# Side-chain swaps in a minibinder against a RiboL-PSP-HEPN domain protein

The starting design was a 64-residue minibinder that laid two helices and their connecting loop against a RiboL-PSP-HEPN domain-containing protein from Hyphomicrobiales. All structures here were modeled, and every effect on binding is a prediction drawn from them, not a measurement.

Target sequence: MYLDVLQTADQYMQLIAESATAKPDQEERNKYVGFVAVTAVTFFEEAVKEIIKEFANKKHPILGNYVAVQYHKLNGRITIKDIKTEHIPKFGDKYKKRFESILSKVEEAKLRAGLGSVMSSYGNIVTWRHSFVHGGSVPSNATYEESVKCYQLGKDVLHCLNDSLRR

Starting binder sequence: MTEQDIQVLIALVRYFLRGYDPGSPSQRETARAYIAALREGLGETDSPETARAVRDAIRRLEAR

Structure prediction before any mutation:
């Protein structure tokens, strides 16, 4: 179940937080942004696979088996664009439209509440992970506190994906 | 990097290794980033137990 994956992600984020918040200097805390991003993408990829496999298996065990084989290698394809163009359309255009509608509503609600952007937060996590693994660093204006906020808001993309695949 | 920082890094790497697919270019990139961080920690720990855990984590990441 993908909620168990996200619960485990929160536990590892808490382990990072114990080390990062012990650093009084913001420059020292910002060294953890890469680890937040890498950890988040690892768990987001696992959650995407779990959501899709659970949906397919609920429709039919044979479809569930096919999807499990197809998704044992996801290779980092978890951007919102990847979800909209590679993953959801395999189940029908109606699910893509539902995902877009649900995500837009959640985005608007979060922004109206002053909580921040779900879509931008998810994108930042993916971008920061890419920068970290390729360049060994993240943009100098990224802060540890912002990365945790982006992780928390970014999880809503996964909830929107799950909700869009429910009947 | 403190001893606590190294222990957190080891925990993150151990979870990553559970599902590590070396056929995934994306995951190999993550593994390389973890190896670099672990090597930094190896040079900074005085604990033989921690050094052994770090070396083991590096070996498992590289064996893939």
């Amino acid at each position: 179940m993908y909620l168990d994956v996200l619960q485990t992600a929160d536990q590892y984020m808490q382990l990072i937080a114990e080390s990062a918040t012990a650093k009084p200097d913001q420059e020292e805390r910002n060294k953890y942004v890469g680890f937040v991003a890498v950890t988040a993408v690892t768990f987001f990829e696992e959650a995407v696979k779990e959501i899709i496999k659970e949906f397919a298996n609920k429709k039919h065990p044979i479809l569930g088996n096919y999807v499990a084989v197809q998704y044992h290698k996801l290779n980092g394809r978890i951007t919102i664009k990847d979800i909209k163009t590679e993953h959801i359309p395999k189940f029908g255009d109606k699910y893509k439209k539902r995902f877009e509608s649900i995500l837009s509503k959640v985005e608007e609600a979060k922004l109206r509440a002053g909580l921040g952007s779900v879509m931008s937060s998810y994108g930042n996590i993916v971008t920061w992970r890419h920068s970290f693994v390729h360049g060994g660093s993240v943009p100098s204006n990224a802060t540890y506190e912002e990365s945790v906020k982006c992780y928390q808001l970014g999880k809503d993309v996964l909830h929107c994906l799950n909700d869009s695949l429910r009947r | 990097m403190t001893e606590q920082d190294i222990q957190v890094l080891i925990a993150l790497v151990r979870y990553f290794l559970r599902g590590y697919d070396p056929g995934s270019p994306s995951q190999r990139e993550t593994a390389r980033a973890y190896i670099a961080a672990l090597r930094e920690g190896l040079g900074e720990t005085d604990s033989p137990e921690t050094a052994r855990a770090v070396r083991d984590a590096i070996r498992r990441l590289e064996a893939r």

On the binder's first helix, V8, L9, L12 and Y15 covered a largely hydrophobic target surface that included Y12, L15, I16, F35 and F43. The binder's loop passed the target's K73 and N75, and its second helix ran from the target's R129, V133 and H134 toward F35. Each swap below was made in the binder and compared with the baseline, the best design up to that point.

## E29->I

Predicted affinity was much lower with E29->I, and the baseline stood. On the second helix, glutamate had formed a salt bridge with target R129 and a hydrogen bond to H134, while resting against V133. Isoleucine can make neither polar interaction, a plausible cause, although the complex was modeled too uncertainly to show its contacts.

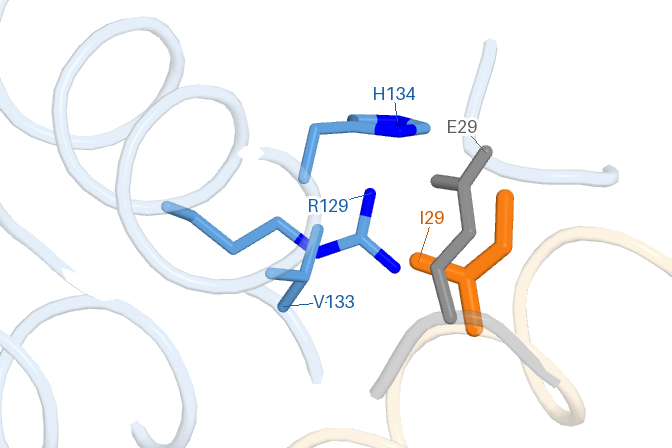
E29->I beside target R129, V133 and H134, with the old side chain gray, the new one orange and target residues blue, as in all close-ups. Throughout, dashed lines are the polar contacts of just the one model drawn; a bond that most other predictions lack is treated as absent in the text.

## Y15->E

Y15->E lowered predicted affinity and was dropped. This first-helix tyrosine had lain against target T8, Y12 and F43 and hydrogen-bonded to E46. No reliable placement emerged for the variant, but glutamate would remove the ring and bring a negative charge toward an acidic partner.

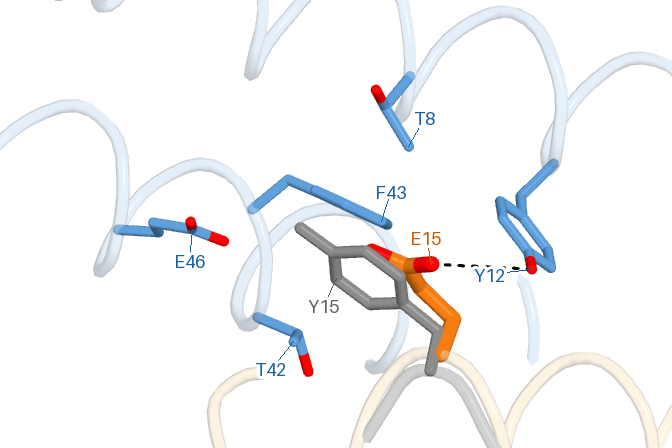
Y15->E with target T8, Y12, T42, F43 and E46.

## G23->D + Q27->H

Together, G23->D + Q27->H gave much higher predicted affinity and became the baseline. In the loop, glycine had only grazed target K73, whereas aspartate formed a salt bridge with it. On the second helix, glutamine had made little contact with target E45, whereas histidine hydrogen-bonded to it. Both swaps gave a charged target residue a complementary partner, and their shares of the gain could not be separated.

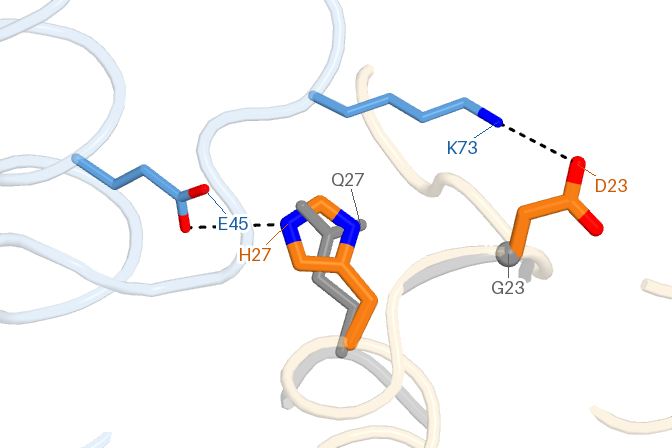
G23->D + Q27->H with target E45 and K73.

## A11->V

With A11->V, predicted affinity fell sharply, so alanine stayed. It had sat on the first helix at the fringe of target Y12 and L15. Valine pressed against Y12, and binder Q4 gained contact with target S19. Added contacts do not explain the loss; valine's branched side chain may suit this helical position poorly.

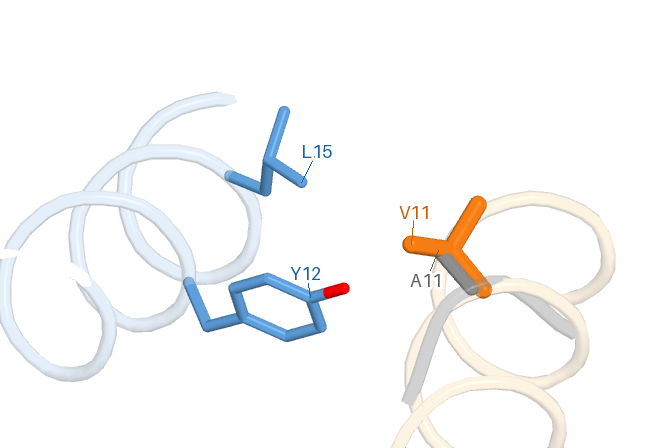
A11->V with target Y12 and L15.

## S26->F

Predicted affinity rose with S26->F, which was carried forward. Near the start of the second helix, serine had hydrogen-bonded to target R129, with additional backbone hydrogen bonds to N75 and R129. Phenylalanine kept the backbone bonds and spread its ring across target V41, N75, G76 and R129. Binder D5 also picked up a hydrogen bond to target S19. The broader packing probably outweighed losing the hydroxyl.

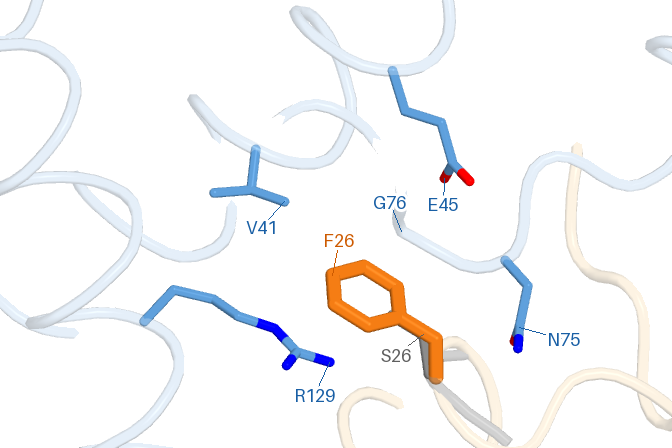
S26->F with target V41, E45, N75, G76 and R129.

## S24->A

S24->A left predicted affinity essentially unchanged and was not adopted. The loop serine's hydrogen bond to target N75 disappeared, as did the salt bridge from binder D23 to target K73. Neither seemed essential here, perhaps because water competes well for polar groups on a loop.

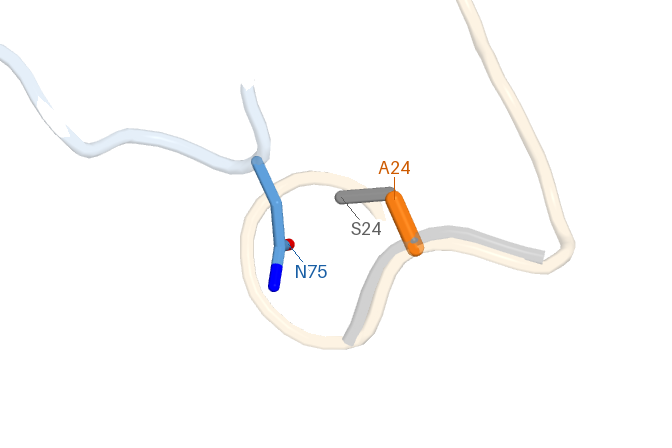
S24->A with target N75.

## S24->A + F26->L

Combining S24->A + F26->L made predicted affinity much lower, and both were discarded. The variant could not be positioned reliably on the target. Since S24->A alone had been neutral, suspicion fell on leucine, or on the combination. Leucine may not reproduce the ring's flat fit over target G76 and R129, though size alone cannot be the reason, since serine had been workable there.

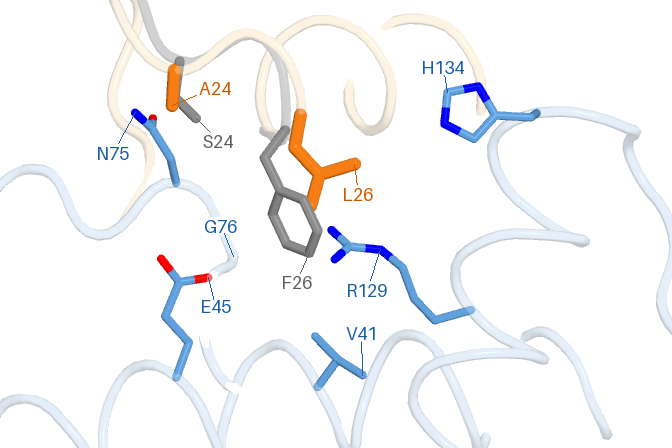
S24->A + F26->L with target V41, E45, N75, G76, R129 and H134.

## V8->W + Y34->W

Predicted affinity held about level with V8->W + Y34->W, leaving the baseline in place. On the first helix, W8 kept valine's contacts with target L15 and I16, reached Y32 and F35, and hydrogen-bonded to S19. On the second, W34 touched target F35 as well as V38. Among other shifts, binder L9 left target F35, binder L12 left target I16, and binder D5 lost its salt bridge to target K23. The larger rings appeared to trade old contacts for new ones.

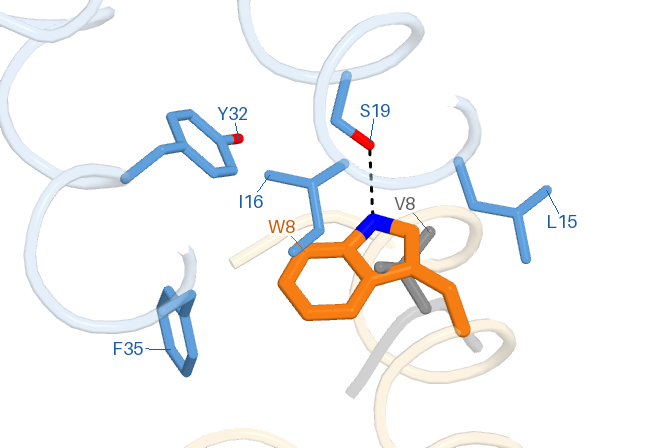
V8->W with target L15, I16, S19, Y32 and F35.

## V8->R + E29->M

The design with V8->R + E29->M had far lower predicted affinity and was set aside. Its binding geometry was uncertain. Arginine would bring a charge to the hydrophobic target L15 and I16, while methionine would give up glutamate's polar bonds to target R129 and H134. Either could have been responsible.

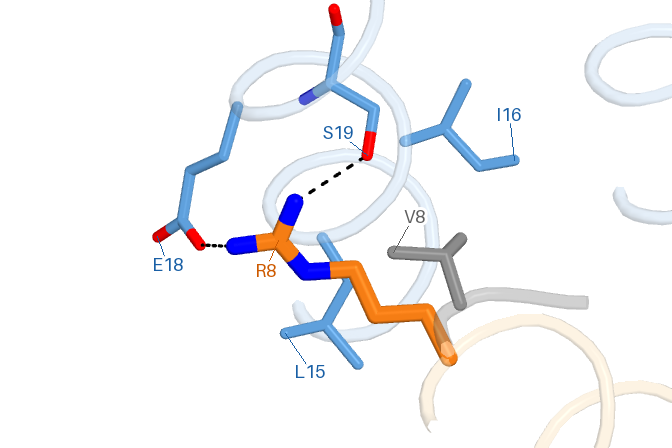
V8->R with target L15, I16, E18 and S19.

## L9->E + S24->D

L9->E + S24->D brought a large drop in predicted affinity and was rejected. On the first helix, E9 still touched target F35, but put a carboxylate where leucine had offered a nonpolar surface. In the loop, D24 hydrogen-bonded to the backbone of target N75 and came close to the like-charged E45. Binder D23 also lost its salt bridge to target K73. Both new charges looked poorly placed, but neither was tested alone.

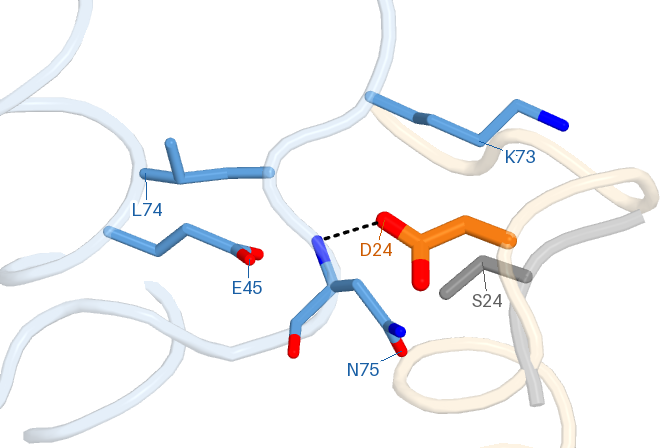
S24->D with target E45, K73, L74 and N75.

## Q4->L + F26->E

Predicted affinity was far lower for Q4->L + F26->E, so the baseline remained. Glutamine, early in the first helix, had only brushed target E18 and S19, whereas phenylalanine had packed extensively. Losing that ring and adding an acid near target E45 seemed the likelier cause, but there was no dependable model of the complex to check.

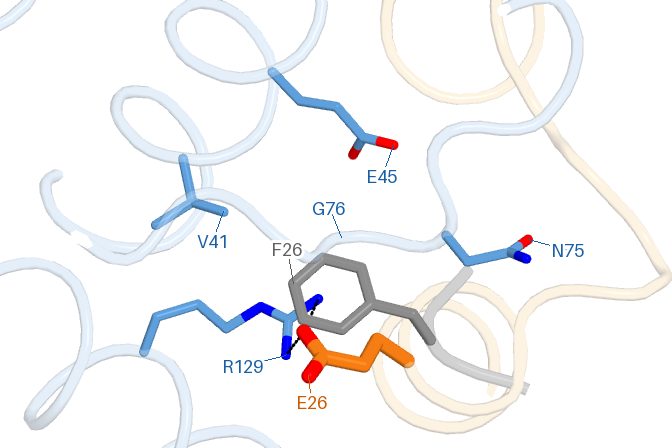
F26->E with target V41, E45, N75, G76 and R129.

## Y15->S + H27->Y

After Y15->S + H27->Y, predicted affinity was much lower, and neither swap was kept. Serine retained contact with target Y12 but no longer reached T8, T42, F43 or E46. Y27 preserved the hydrogen bond to target E45 and leaned on K73 and N75, while binder D23 lost its salt bridge and binder F26 its backbone bond to target N75. The space vacated at position 15 was a likely cost, and the disturbed loop region may have added to it.

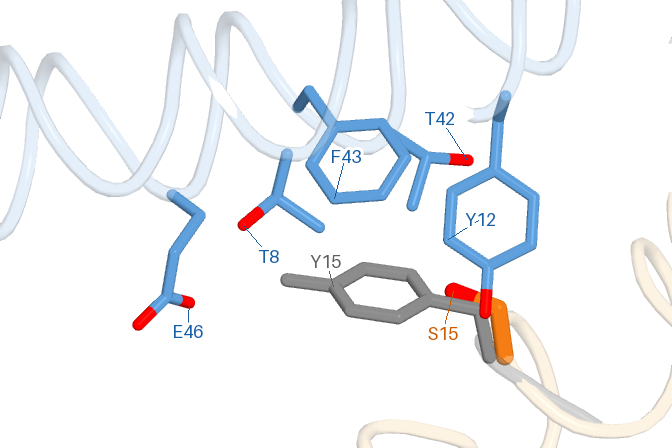
Y15->S with target T8, Y12, T42, F43 and E46.

## L12->M + Y15->Q

L12->M + Y15->Q gave lower predicted affinity and went no further. In the middle of the first helix, methionine kept leucine's contacts with target I16 and F35 but lost Y12. Glutamine touched target Y12 and F43, yet missed T8 and T42 and made no bond to E46. Either retreat could have contributed.

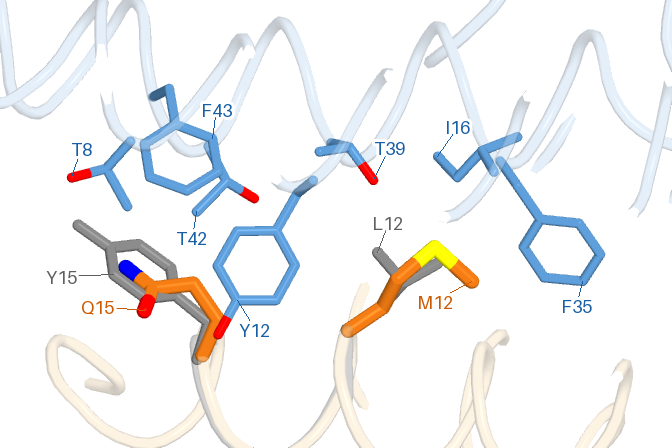
L12->M + Y15->Q with target T8, Y12, I16, F35, T39, T42 and F43.

## L12->V + A33->S

Predicted affinity dropped steeply with L12->V + A33->S, and the baseline held. The shorter valine lost target I16 while picking up T39. On the second helix, serine kept alanine's contact with target V133 but lost F132. Elsewhere, binder Y15 lost its hydrogen bond to target E46 and binder D5 its salt bridge to target K23. The pair may have loosened the hydrophobic seating of both helices.

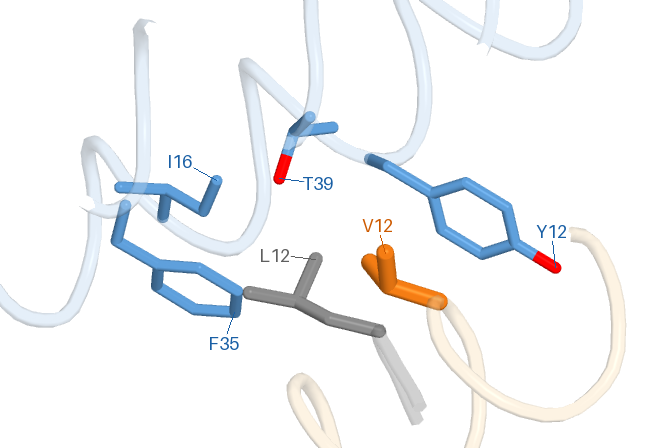
L12->V with target Y12, I16, F35 and T39.

## Q4->H + Y15->R

Q4->H + Y15->R raised predicted affinity, making this design the baseline. Histidine packed against target E18 and hydrogen-bonded to it, where glutamine had hardly made contact. Arginine gave up target T8 and T42, but stayed against Y12 and F43 and replaced tyrosine's hydrogen bond to E46 with a salt bridge. Its long chain and charged tip plausibly suited an aromatic patch bordered by an acid. Binder D5 lost its bond to target Y32, and binder V8 its contact with target I16. The gain belonged to the pair, as neither swap was tried alone.

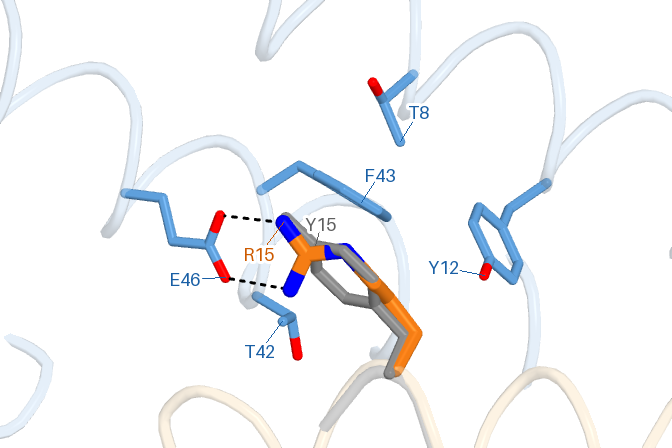
Y15->R with target T8, Y12, T42, F43 and E46.

## P25->E

There was no appreciable change in predicted affinity with P25->E, and proline was retained. At the start of the second helix, both side chains only skimmed target N75, consistent with a position that contributed little to the interface.

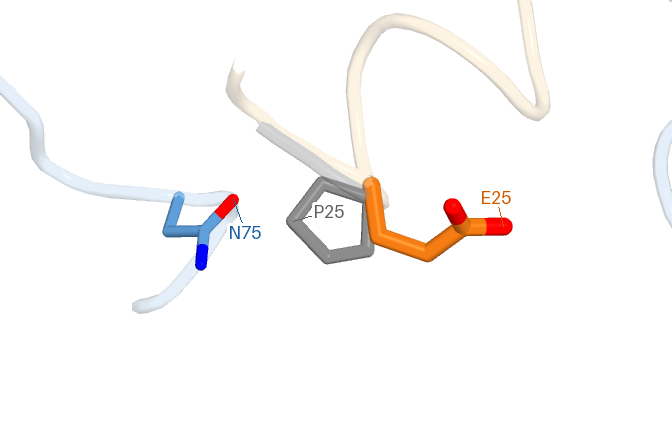
P25->E with target N75.

## E29->R

Much lower predicted affinity followed E29->R, so glutamate stayed. Arginine still lay against target V133 and H134, but the salt bridge to R129 and the hydrogen bond to H134 were gone. Binder H4 also packed less against target E18. Together with the isoleucine and methionine variants, this suggested that the site needed the carboxylate's polar bonds as well as packing.

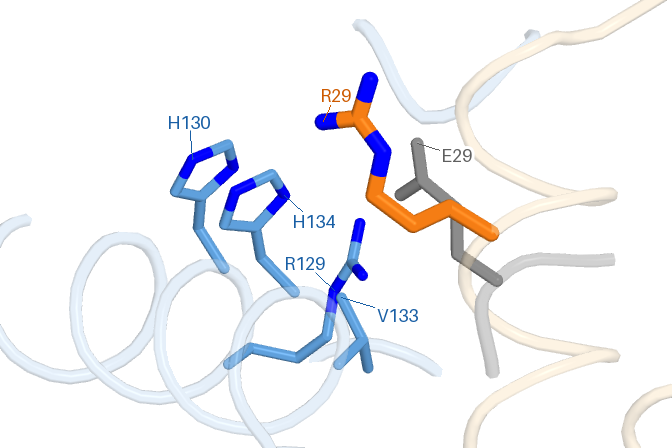
E29->R with target R129, H130, V133 and H134.

## F16->M

F16->M reduced predicted affinity and was not kept. On the first helix, phenylalanine and methionine each made only glancing contact with target T42, so the interface offered no explanation. The ring may have helped support the binder's own fold.

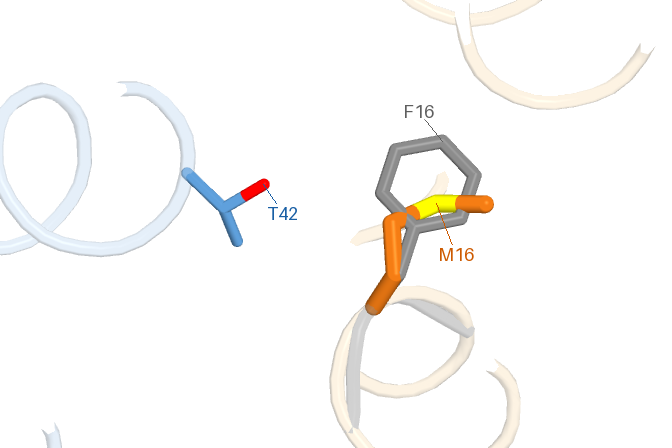
F16->M with target T42.

## The best design

The best design carried Q4->H + Y15->R + G23->D + S26->F + Q27->H. Its predicted affinity was much higher than the starting design's, and its interface was modeled with confidence.

Final binder sequence: MTEHDIQVLIALVRRFLRGYDPDSPFHRETARAYIAALREGLGETDSPETARAVRDAIRRLEAR

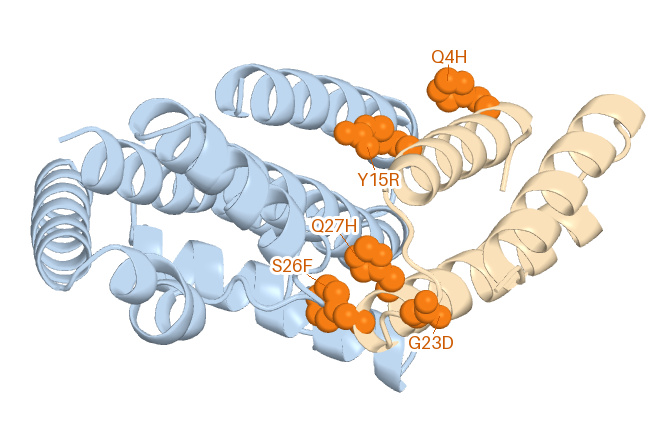
The whole final complex, with the target pale blue, the binder pale orange and the side chains that differ from the start shown as orange spheres.

## What this target wants from a binder

The predictions favored a hydrophobic center on the first helix, with binder V8, L9 and L12 covering target Y12, L15, I16 and F35. On the second helix, binder A33, Y34 and A37 extended that cover over target F132, V133, V38 and F35. Paired tryptophans at binder positions 8 and 34 brought no net gain.

Around this center, the clearest predicted preference was for glutamate at binder position 29, facing target R129 and H134. Position 15 did best with arginine or tyrosine, which could lie on target Y12 and F43 and still bond to E46. Position 26 favored phenylalanine over target V41, G76 and R129. Binder D23 by target K73, H27 by target E45 and H4 by target E18 completed the favored pattern, though each arrived as part of a pair.

The predictions argued against replacing binder E29, shortening position 15, or using leucine at 26. Designs that put charges at binder positions 8 or 9, or acids at 15, 24 or 26 near target E45 and E46, also fared poorly, mostly as paired swaps. Binder positions 24 and 25 tolerated alanine and glutamate respectively, but light contact was no guarantee of freedom: binder A11 and F16 were both better left alone.